# Designing a minibinder against a YlxR domain-containing protein

The target is a bacterial YlxR domain-containing protein.

Target sequence: MLYTADMSKKKASPTERRDALLAEMASLRGLLNGSLVQRYSTCSRKNCACHTGERHGPRLYLAATGAGGQRQTYVPAACAARAAEGVAQGRRLRAIVREVTALNLRLLREAAEEAGRG

Starting binder sequence: GDDDNDNFAFALYEISKAITELVEEGKISKKEKEKLEIYVAEGVMKKHGKVSREEAKEAAKKIREKAKSKKEVYAILDKFFNS

Co-folded model of the target and the binder:
């Protein structure tokens, strides 16, 4: 038996990992920049139990921070799963940014070390 | 707090993803998935933000590995909501 393919488990380089992460970023087509929050409320009726005990709700909102500050958009139950997926994609985007930053810092440090040897 | 909302979103996403896998496998229809996703959202909200990520992952795993029909998904969800 002859072994000629001894590189089948090669570790990805930092640049290869970075490129894969940037490609994954493009796949986050439904990302939502924010988080889901549950809110309880009271109504305007003075005699409603919601003022002294069981508040109305909860209702689901998407809380997002943008140019105009914090906003909350009501999310109906029928849209809740889509919103949760979008928020998960937004969290994944943030994680990708952190990892790409770490990889680029590693590459910068290596370049600085090589220049210092020079 | 923010941890409770993050756990809520995590649970909803993980469980919905598991249900979607059953749709892809032909065990549940898209229409049934829509009803189940509403049920999940309402059930998780009724836990008042006291959702464990570990329990949500376990429920999602049971759905992926054991449920063969919408009836079994509802049963798994009911156990999760009452835990």
């Amino acid at each position: 038996m002859l072994y000629t393919a001894d590189m089948s488990k090669k570790k990805a380089s930092p640049t290869e990992r970075r490129d894969a992460l940037l490609a994954e970023m493009a796949s986050l087509r439904g990302l939502l920049n924010g988080s889901l929050v549950q809110r309880y409320s009271t109504c305007s009726r003075k005699n409603c139990a919601c003022h002294t005990g069981e508040r109305h709700g909860p209702r689901l909102y998407l809380a997002a921070t943008g140019a105009g500050g914090q906003r909350q958009t009501y999310v109906p139950a029928a849209c809740a799963a889509r919103a949760a997926e979008g928020v998960a994609q937004g969290r994944r985007l943030r994680a990708i940014v952190r990892e790409v930053t770490a990889l680029n810092l590693r590459l910068l440090r290596e370049a600085a070390e090589e220049a210092g040897r020079g | 707090g923010d941890d409770d909302n993050d756990n809520f979103a995590f649970a909803l996403y993980e469980i919905s993803k598991a249900i979607t896998e059953l749709v892809e496998e032909g065990k549940i229809s898209k229409k049934e998935k829509e009803k189940l996703e509403i049920y999940v959202a309402e059930g998780v909200m009724k836990k008042h933000g006291k959702v464990s990520r570990e329990e949500a992952k376990e429920a999602a795993k049971k759905i992926r590995e054991k449920a063969k029909s919408k009836k079994e998904v509802y049963a798994i969800l009911d156990k999760f909501f009452n835990s």

All structures and binding outcomes here are computed predictions, not measurements.

## Where helices 1 and 2 meet the target's helices

D6E and I38E in the binder give better predicted binding than the starting design. On helix 1, D6 only grazes target R91, whereas the longer glutamate forms a salt bridge with it. On helix 2, E38 lies against target A77 and A78, as the isoleucine did. The salt bridge is a plausible source of the gain, but the mutations come together and nearby contacts shift too. This mutant becomes the running best.

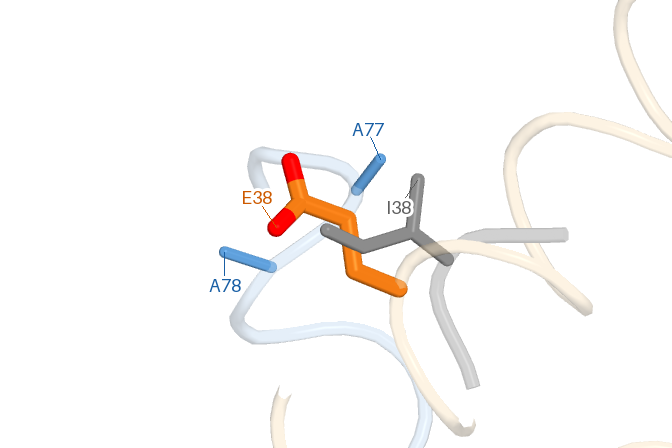
I38E beside target A77 and A78, with the old side chain gray, the new one orange and target residues blue. Dashes in these pictures mark polar contacts in a single prediction; the discussion ignores those that don't recur across predictions.

The Y13D, I19L, E42K and K70M mutant is predicted to reduce affinity sharply. Binder Y13 rests on target E85 and A88, while D13 touches A84 instead and may be repelled by the acidic E85. K42 keeps the contact with target A77, and positions 19 and 70 stay off the interface. The binder's loop also loses its backbone hydrogen bonds to target Y40 and Q38. None of these mutations is kept.

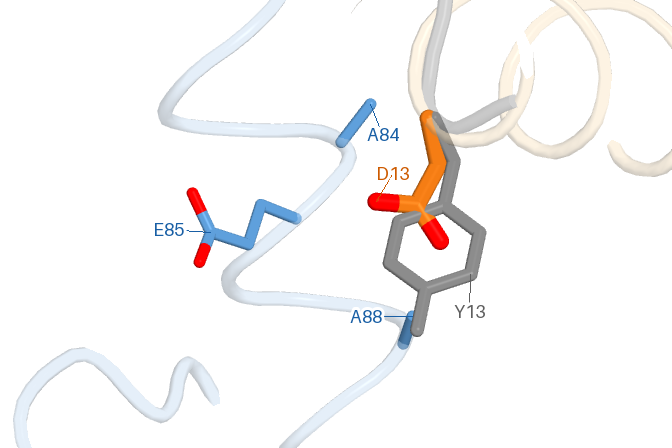
Y13D with target A84, E85 and A88.

## The start of helix 1

Against the running best, N5L with F8T is predicted to bind far worse and is dropped. Binder N5 touches target V37 and hydrogen-bonds to Q38, including its backbone, while F8 lies against target Q38 and L60. The mutant has no reliable binding pose, so the explanation is an inference: a leucine side chain cannot make those hydrogen bonds, and threonine fills much less space than a phenyl ring.

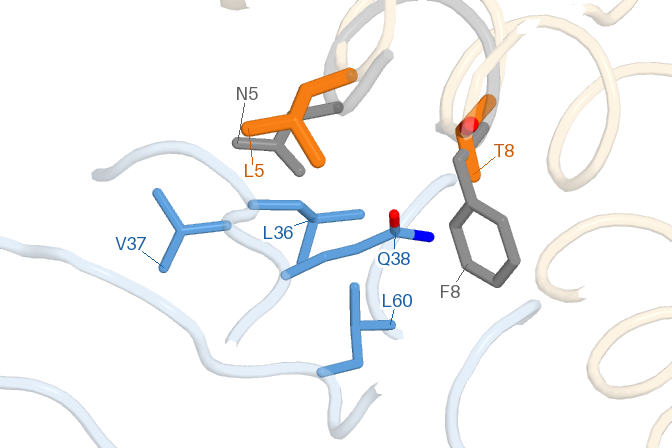
N5L and F8T with target L36, V37, Q38 and L60.

The predicted effect of D4N with E6L is much weaker binding, so neither is kept. In the running best, D4 makes a backbone hydrogen bond to target Q38, and E6 pairs with target R91. The mutant cannot be placed confidently. Leucine cannot form a salt bridge, which may explain the loss, though D4N could contribute.

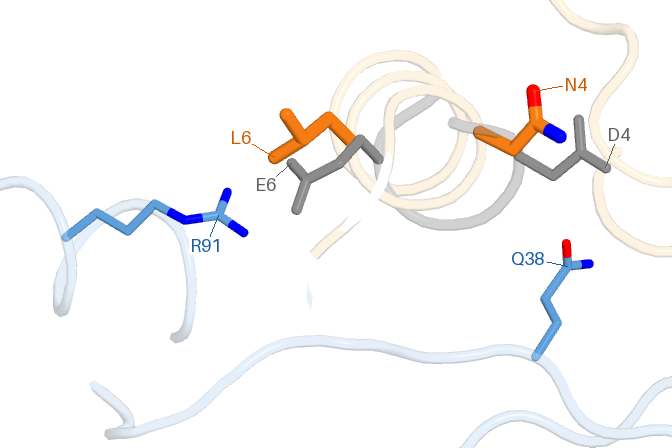
E6L and D4N with target Q38 and R91.

## The helical face and its surroundings

Given E25K and K61E, binding is expected to stay about the same. Neither binder position, on helices 1 and 3 respectively, has a lasting contact with the target before or after, which probably explains why the charge reversals are tolerated. The running best is unchanged.

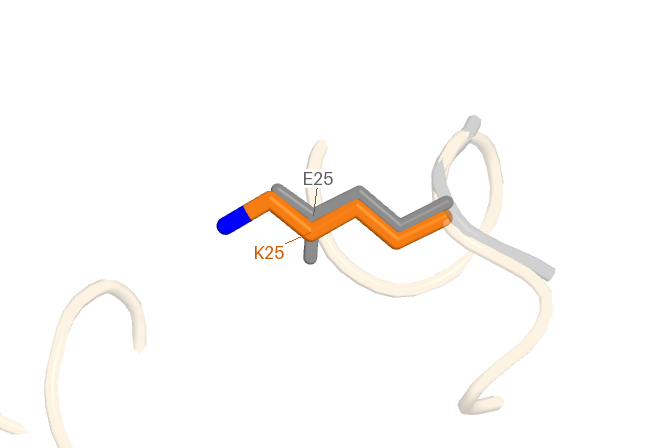
E25K, with no target residue close enough to draw.

My prediction is that Y13L with E37L strengthens binding. Binder position 13 shifts from target E85 and A88 to A84 and E85, while L37 sits on target A81 as the glutamate did. This target helix is rich in alanine, and its methyl groups plausibly suit nonpolar leucines better than a bulky phenol or a carboxylate. Both mutations carry forward, with their separate contributions unknown.

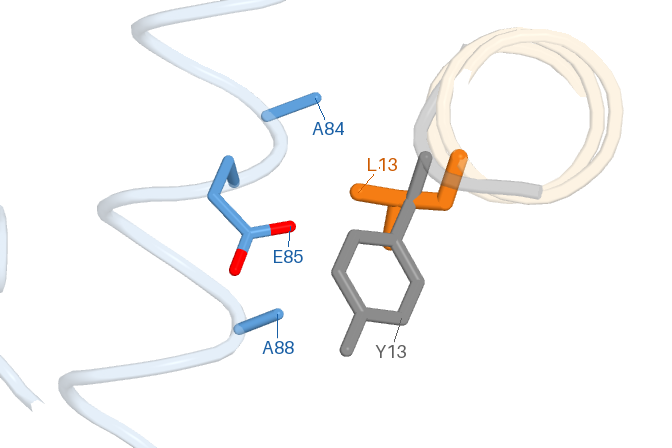
Y13L with target A84, E85 and A88.

With A9I, V44I, H48G and E55K, the design is predicted to be a better binder than the running best. Binder A9 only brushes target L36 and A84, whereas I9 packs against L36, a natural hydrophobic partner. Binder F8 also gains contact with L36, and M45 with target Q38, though a few other contacts lapse. G48 gives up the histidine's contacts with target E54 but keeps the backbone hydrogen bond to target Y40. Binder positions 44 and 55 stay off the interface. Better coverage of L36 may drive the gain, but no mutation is isolated. All four carry forward.

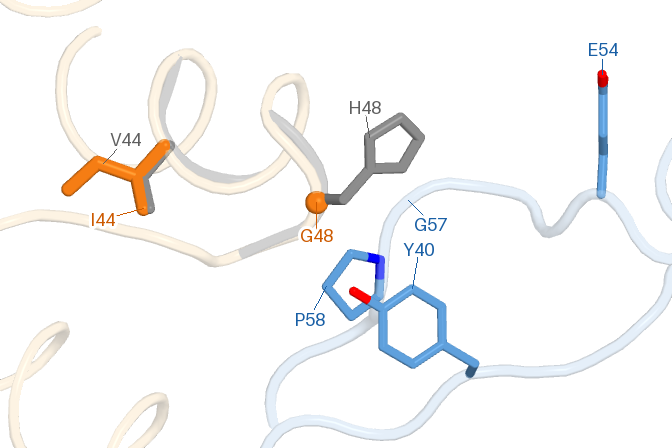
H48G and V44I with target Y40, E54, G57 and P58.

## Across the target's strands and neighboring helices

Combining N5Y, E6D, L12S and L13V is predicted to cut affinity severely, and the mutant is discarded. No dependable pose emerges. Tyrosine may disrupt the hydrogen bond from binder N5 to the backbone of target Q38, and aspartate has less reach toward target R91. Serine and valine offer less nonpolar surface than the leucines that cover target A80, A81, A84 and E85.

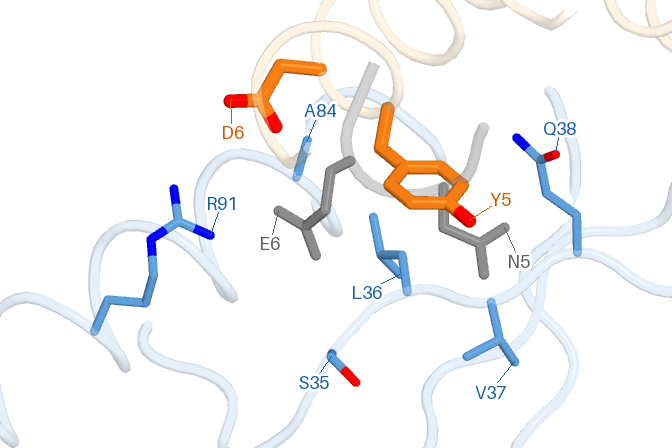
N5Y and E6D with target residues including L36, V37, Q38 and R91.

Compared with the running best, E6D with M45S is computed to bind worse and is not kept. Binder M45 spans target Q38, P58 and L60, while serine hardly reaches P58. D6 retains the salt bridge to target R91 here, so the loss of methionine's long, flexible packing surface is the likelier cause.

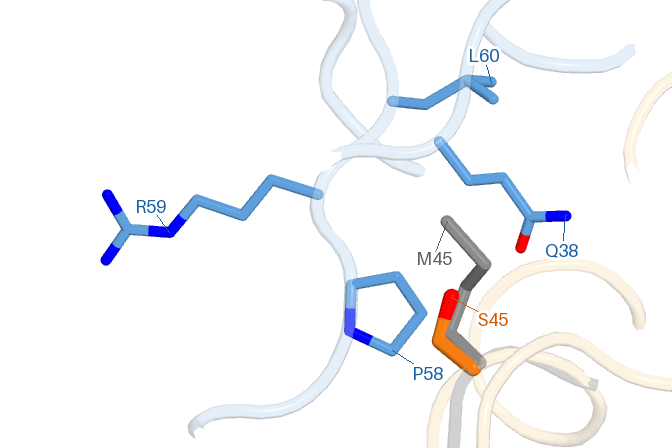
M45S with target Q38, P58, R59 and L60.

N5D, E6D, F8I and E38T together are expected to make binding much weaker, so the running best stands. The original residues engage target L36 through Q38, L60, R91, A77 and A78, but the mutant's pose is too uncertain to compare. Removing the ring at binder position 8 and putting a charge beside the target's backbone at binder position 5 are both plausible costs.

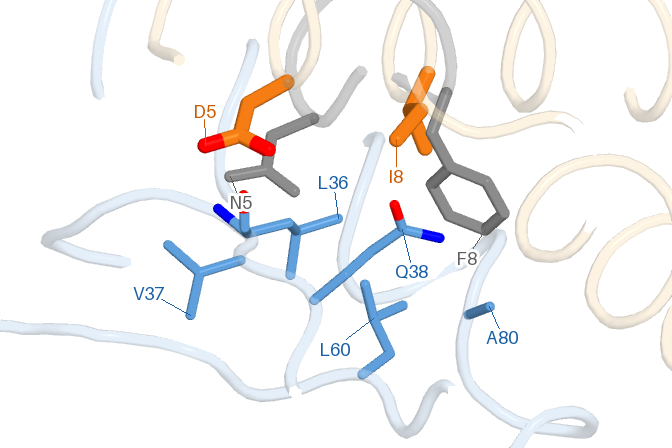
N5D and F8I with target L36, V37, Q38, L60 and A80.

Given I9Q, L13P, L37N and E38L, expected binding is greatly diminished, and the set is dropped. Again there is no trustworthy pose. Polar amides replace the hydrophobic side chains facing target L36 and A81, and proline probably distorts helix 1 where it meets target A84 and E85. Any effect of binder L38 opposite target A77 and A78 cannot be separated out.

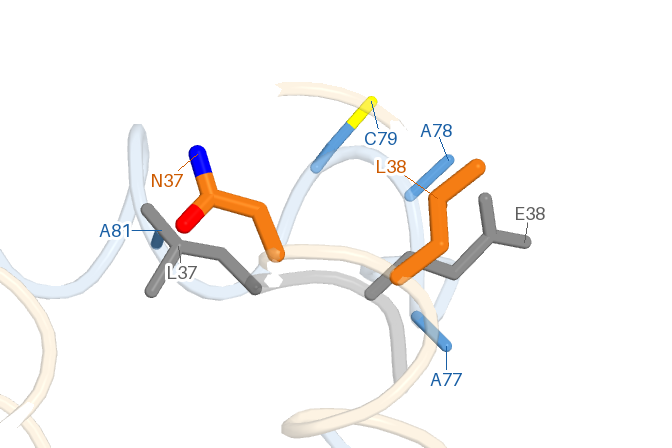
E38L and L37N laid onto the earlier design's pose, with target A77, A78, C79 and A81.

I would predict that F8Y with E38Y weakens binding greatly, so neither carries forward. Binder F8 sits on target L36 and L60, and E38 on target A77 and A78, while the mutant has no convincing placement. An added hydroxyl may be unwelcome among the leucines, or a ring at binder position 38 may be too bulky.

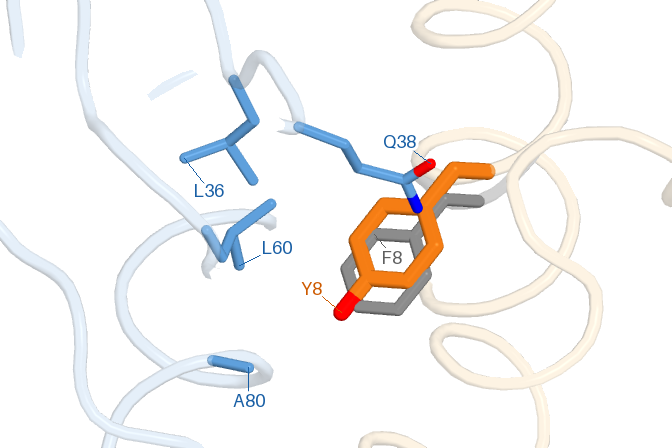
F8Y with target L36, Q38, L60 and A80.

E6D, F8I, I9A and E38T are predicted to make a far poorer binder than the running best. I8 touches target Q38 in place of L36 and L60, D6 loses target R91, and T38 only skims target A77 and A78. A9 still meets target L36, but binder N5 no longer does, and D4 loses its backbone hydrogen bond to target Q38. The smaller side chains seem to loosen the interface broadly, and none is kept.

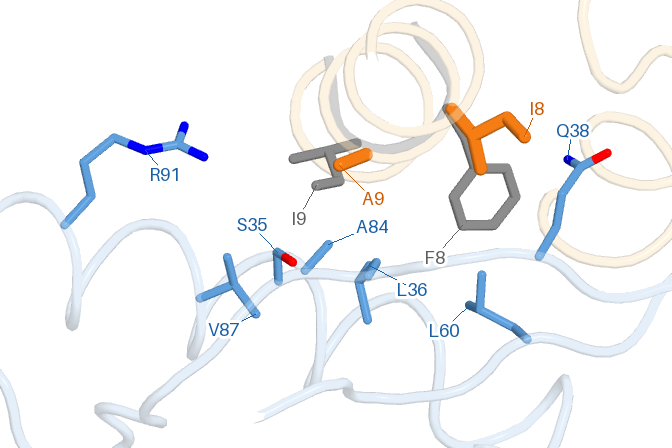
F8I and I9A with target residues including L36, Q38, L60 and A84.

## Around the target's alanine patch

The L12A and L13I mutant is predicted to lower affinity steeply and is set aside. Binder L12 covers target A80 and A81, whereas A12 merely grazes A84. I13 keeps target E85 but loses A84. Because the target's alanines protrude so little, the binder probably has to supply the reach, which alanine lacks and isoleucine directs differently.

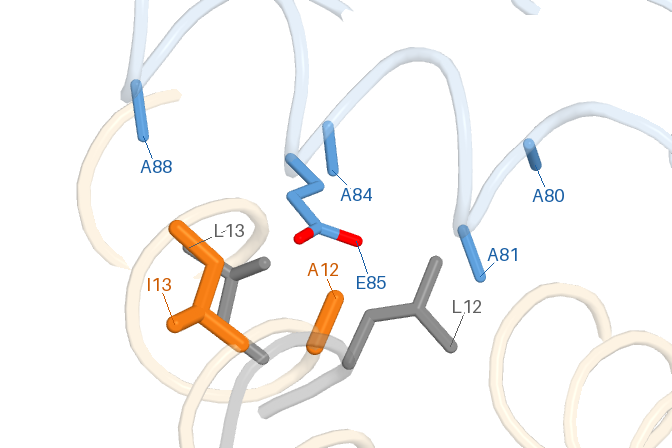
L13I and L12A with target A80, A81, A84, E85 and A88.

Set against the running best, A41V with E42Q has roughly equivalent predicted binding. Binder V41 keeps target A77 and adds A80, while Q42 loses most of the glutamate's contact with A77. The effects may cancel, or both may be small. Neither mutation is adopted.

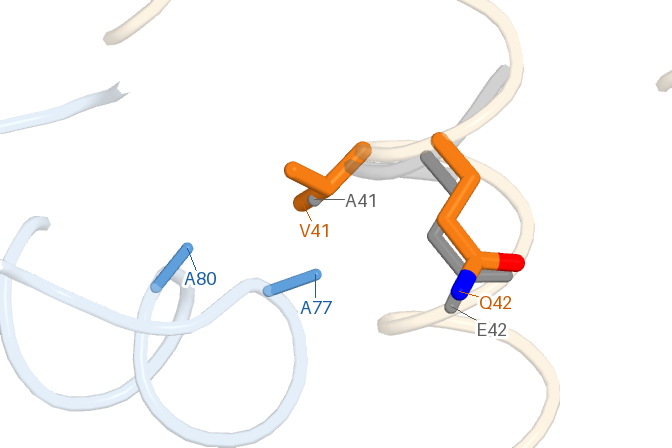
A41V and E42Q with target A77 and A80.

The expected effect of I9N with L13V is weaker binding. Binder position 9 leaves target L36 for A84, and V13 keeps A84 but loses target E85. A polar amide is probably a poor partner for L36, and valine has less reach than leucine. This pair is not kept.

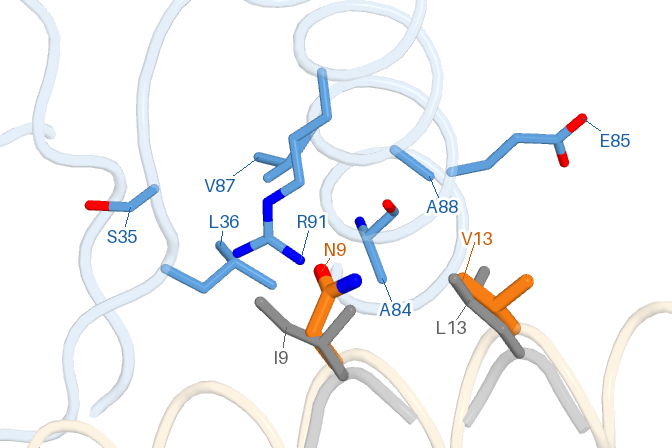
I9N and L13V with target residues including L36, A84 and E85.

## The whole interface

The best design overall carries D6E, A9I, Y13L, E37L, I38E, V44I, H48G and E55K. It is predicted to bind far better than the start, with a confidently modelled interface.

Final sequence: GDDDNENFIFALLEISKAITELVEEGKISKKEKEKLLEYVAEGIMKKGGKVSREKAKEAAKKIREKAKSKKEVYAILDKFFNS

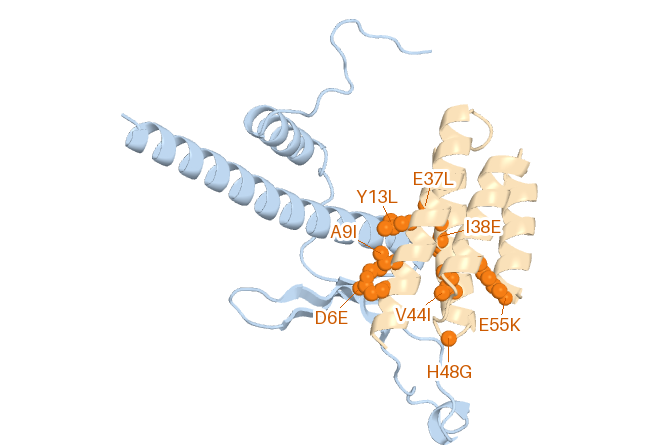
The final complex, with the target pale blue, the binder pale orange and side chains that differ from the start as orange spheres.

Since every mutant changes more than one position, individual preferences are inferences. Against the target's strands, the predictions favor substantial hydrophobic side chains: binder F8 and I9 on target L36, with F8 and M45 on target L60. Over the target's alanine-rich helices, they favor leucines at binder positions 12, 13 and 37, while E38, A41 and E42 cover target A77.

They also favor polar contacts around that core. Binder D4, N5 and G49 hydrogen-bond to target Q38, and G48 to target Y40, all through bonds involving backbone. Glutamate at binder position 6 reaches target R91 more consistently than aspartate.

The predictions disfavor designs that replace binder N5 or F8, shrink the hydrophobic contacts or make them polar, remove the acid at position 6, or put aspartate or proline at position 13.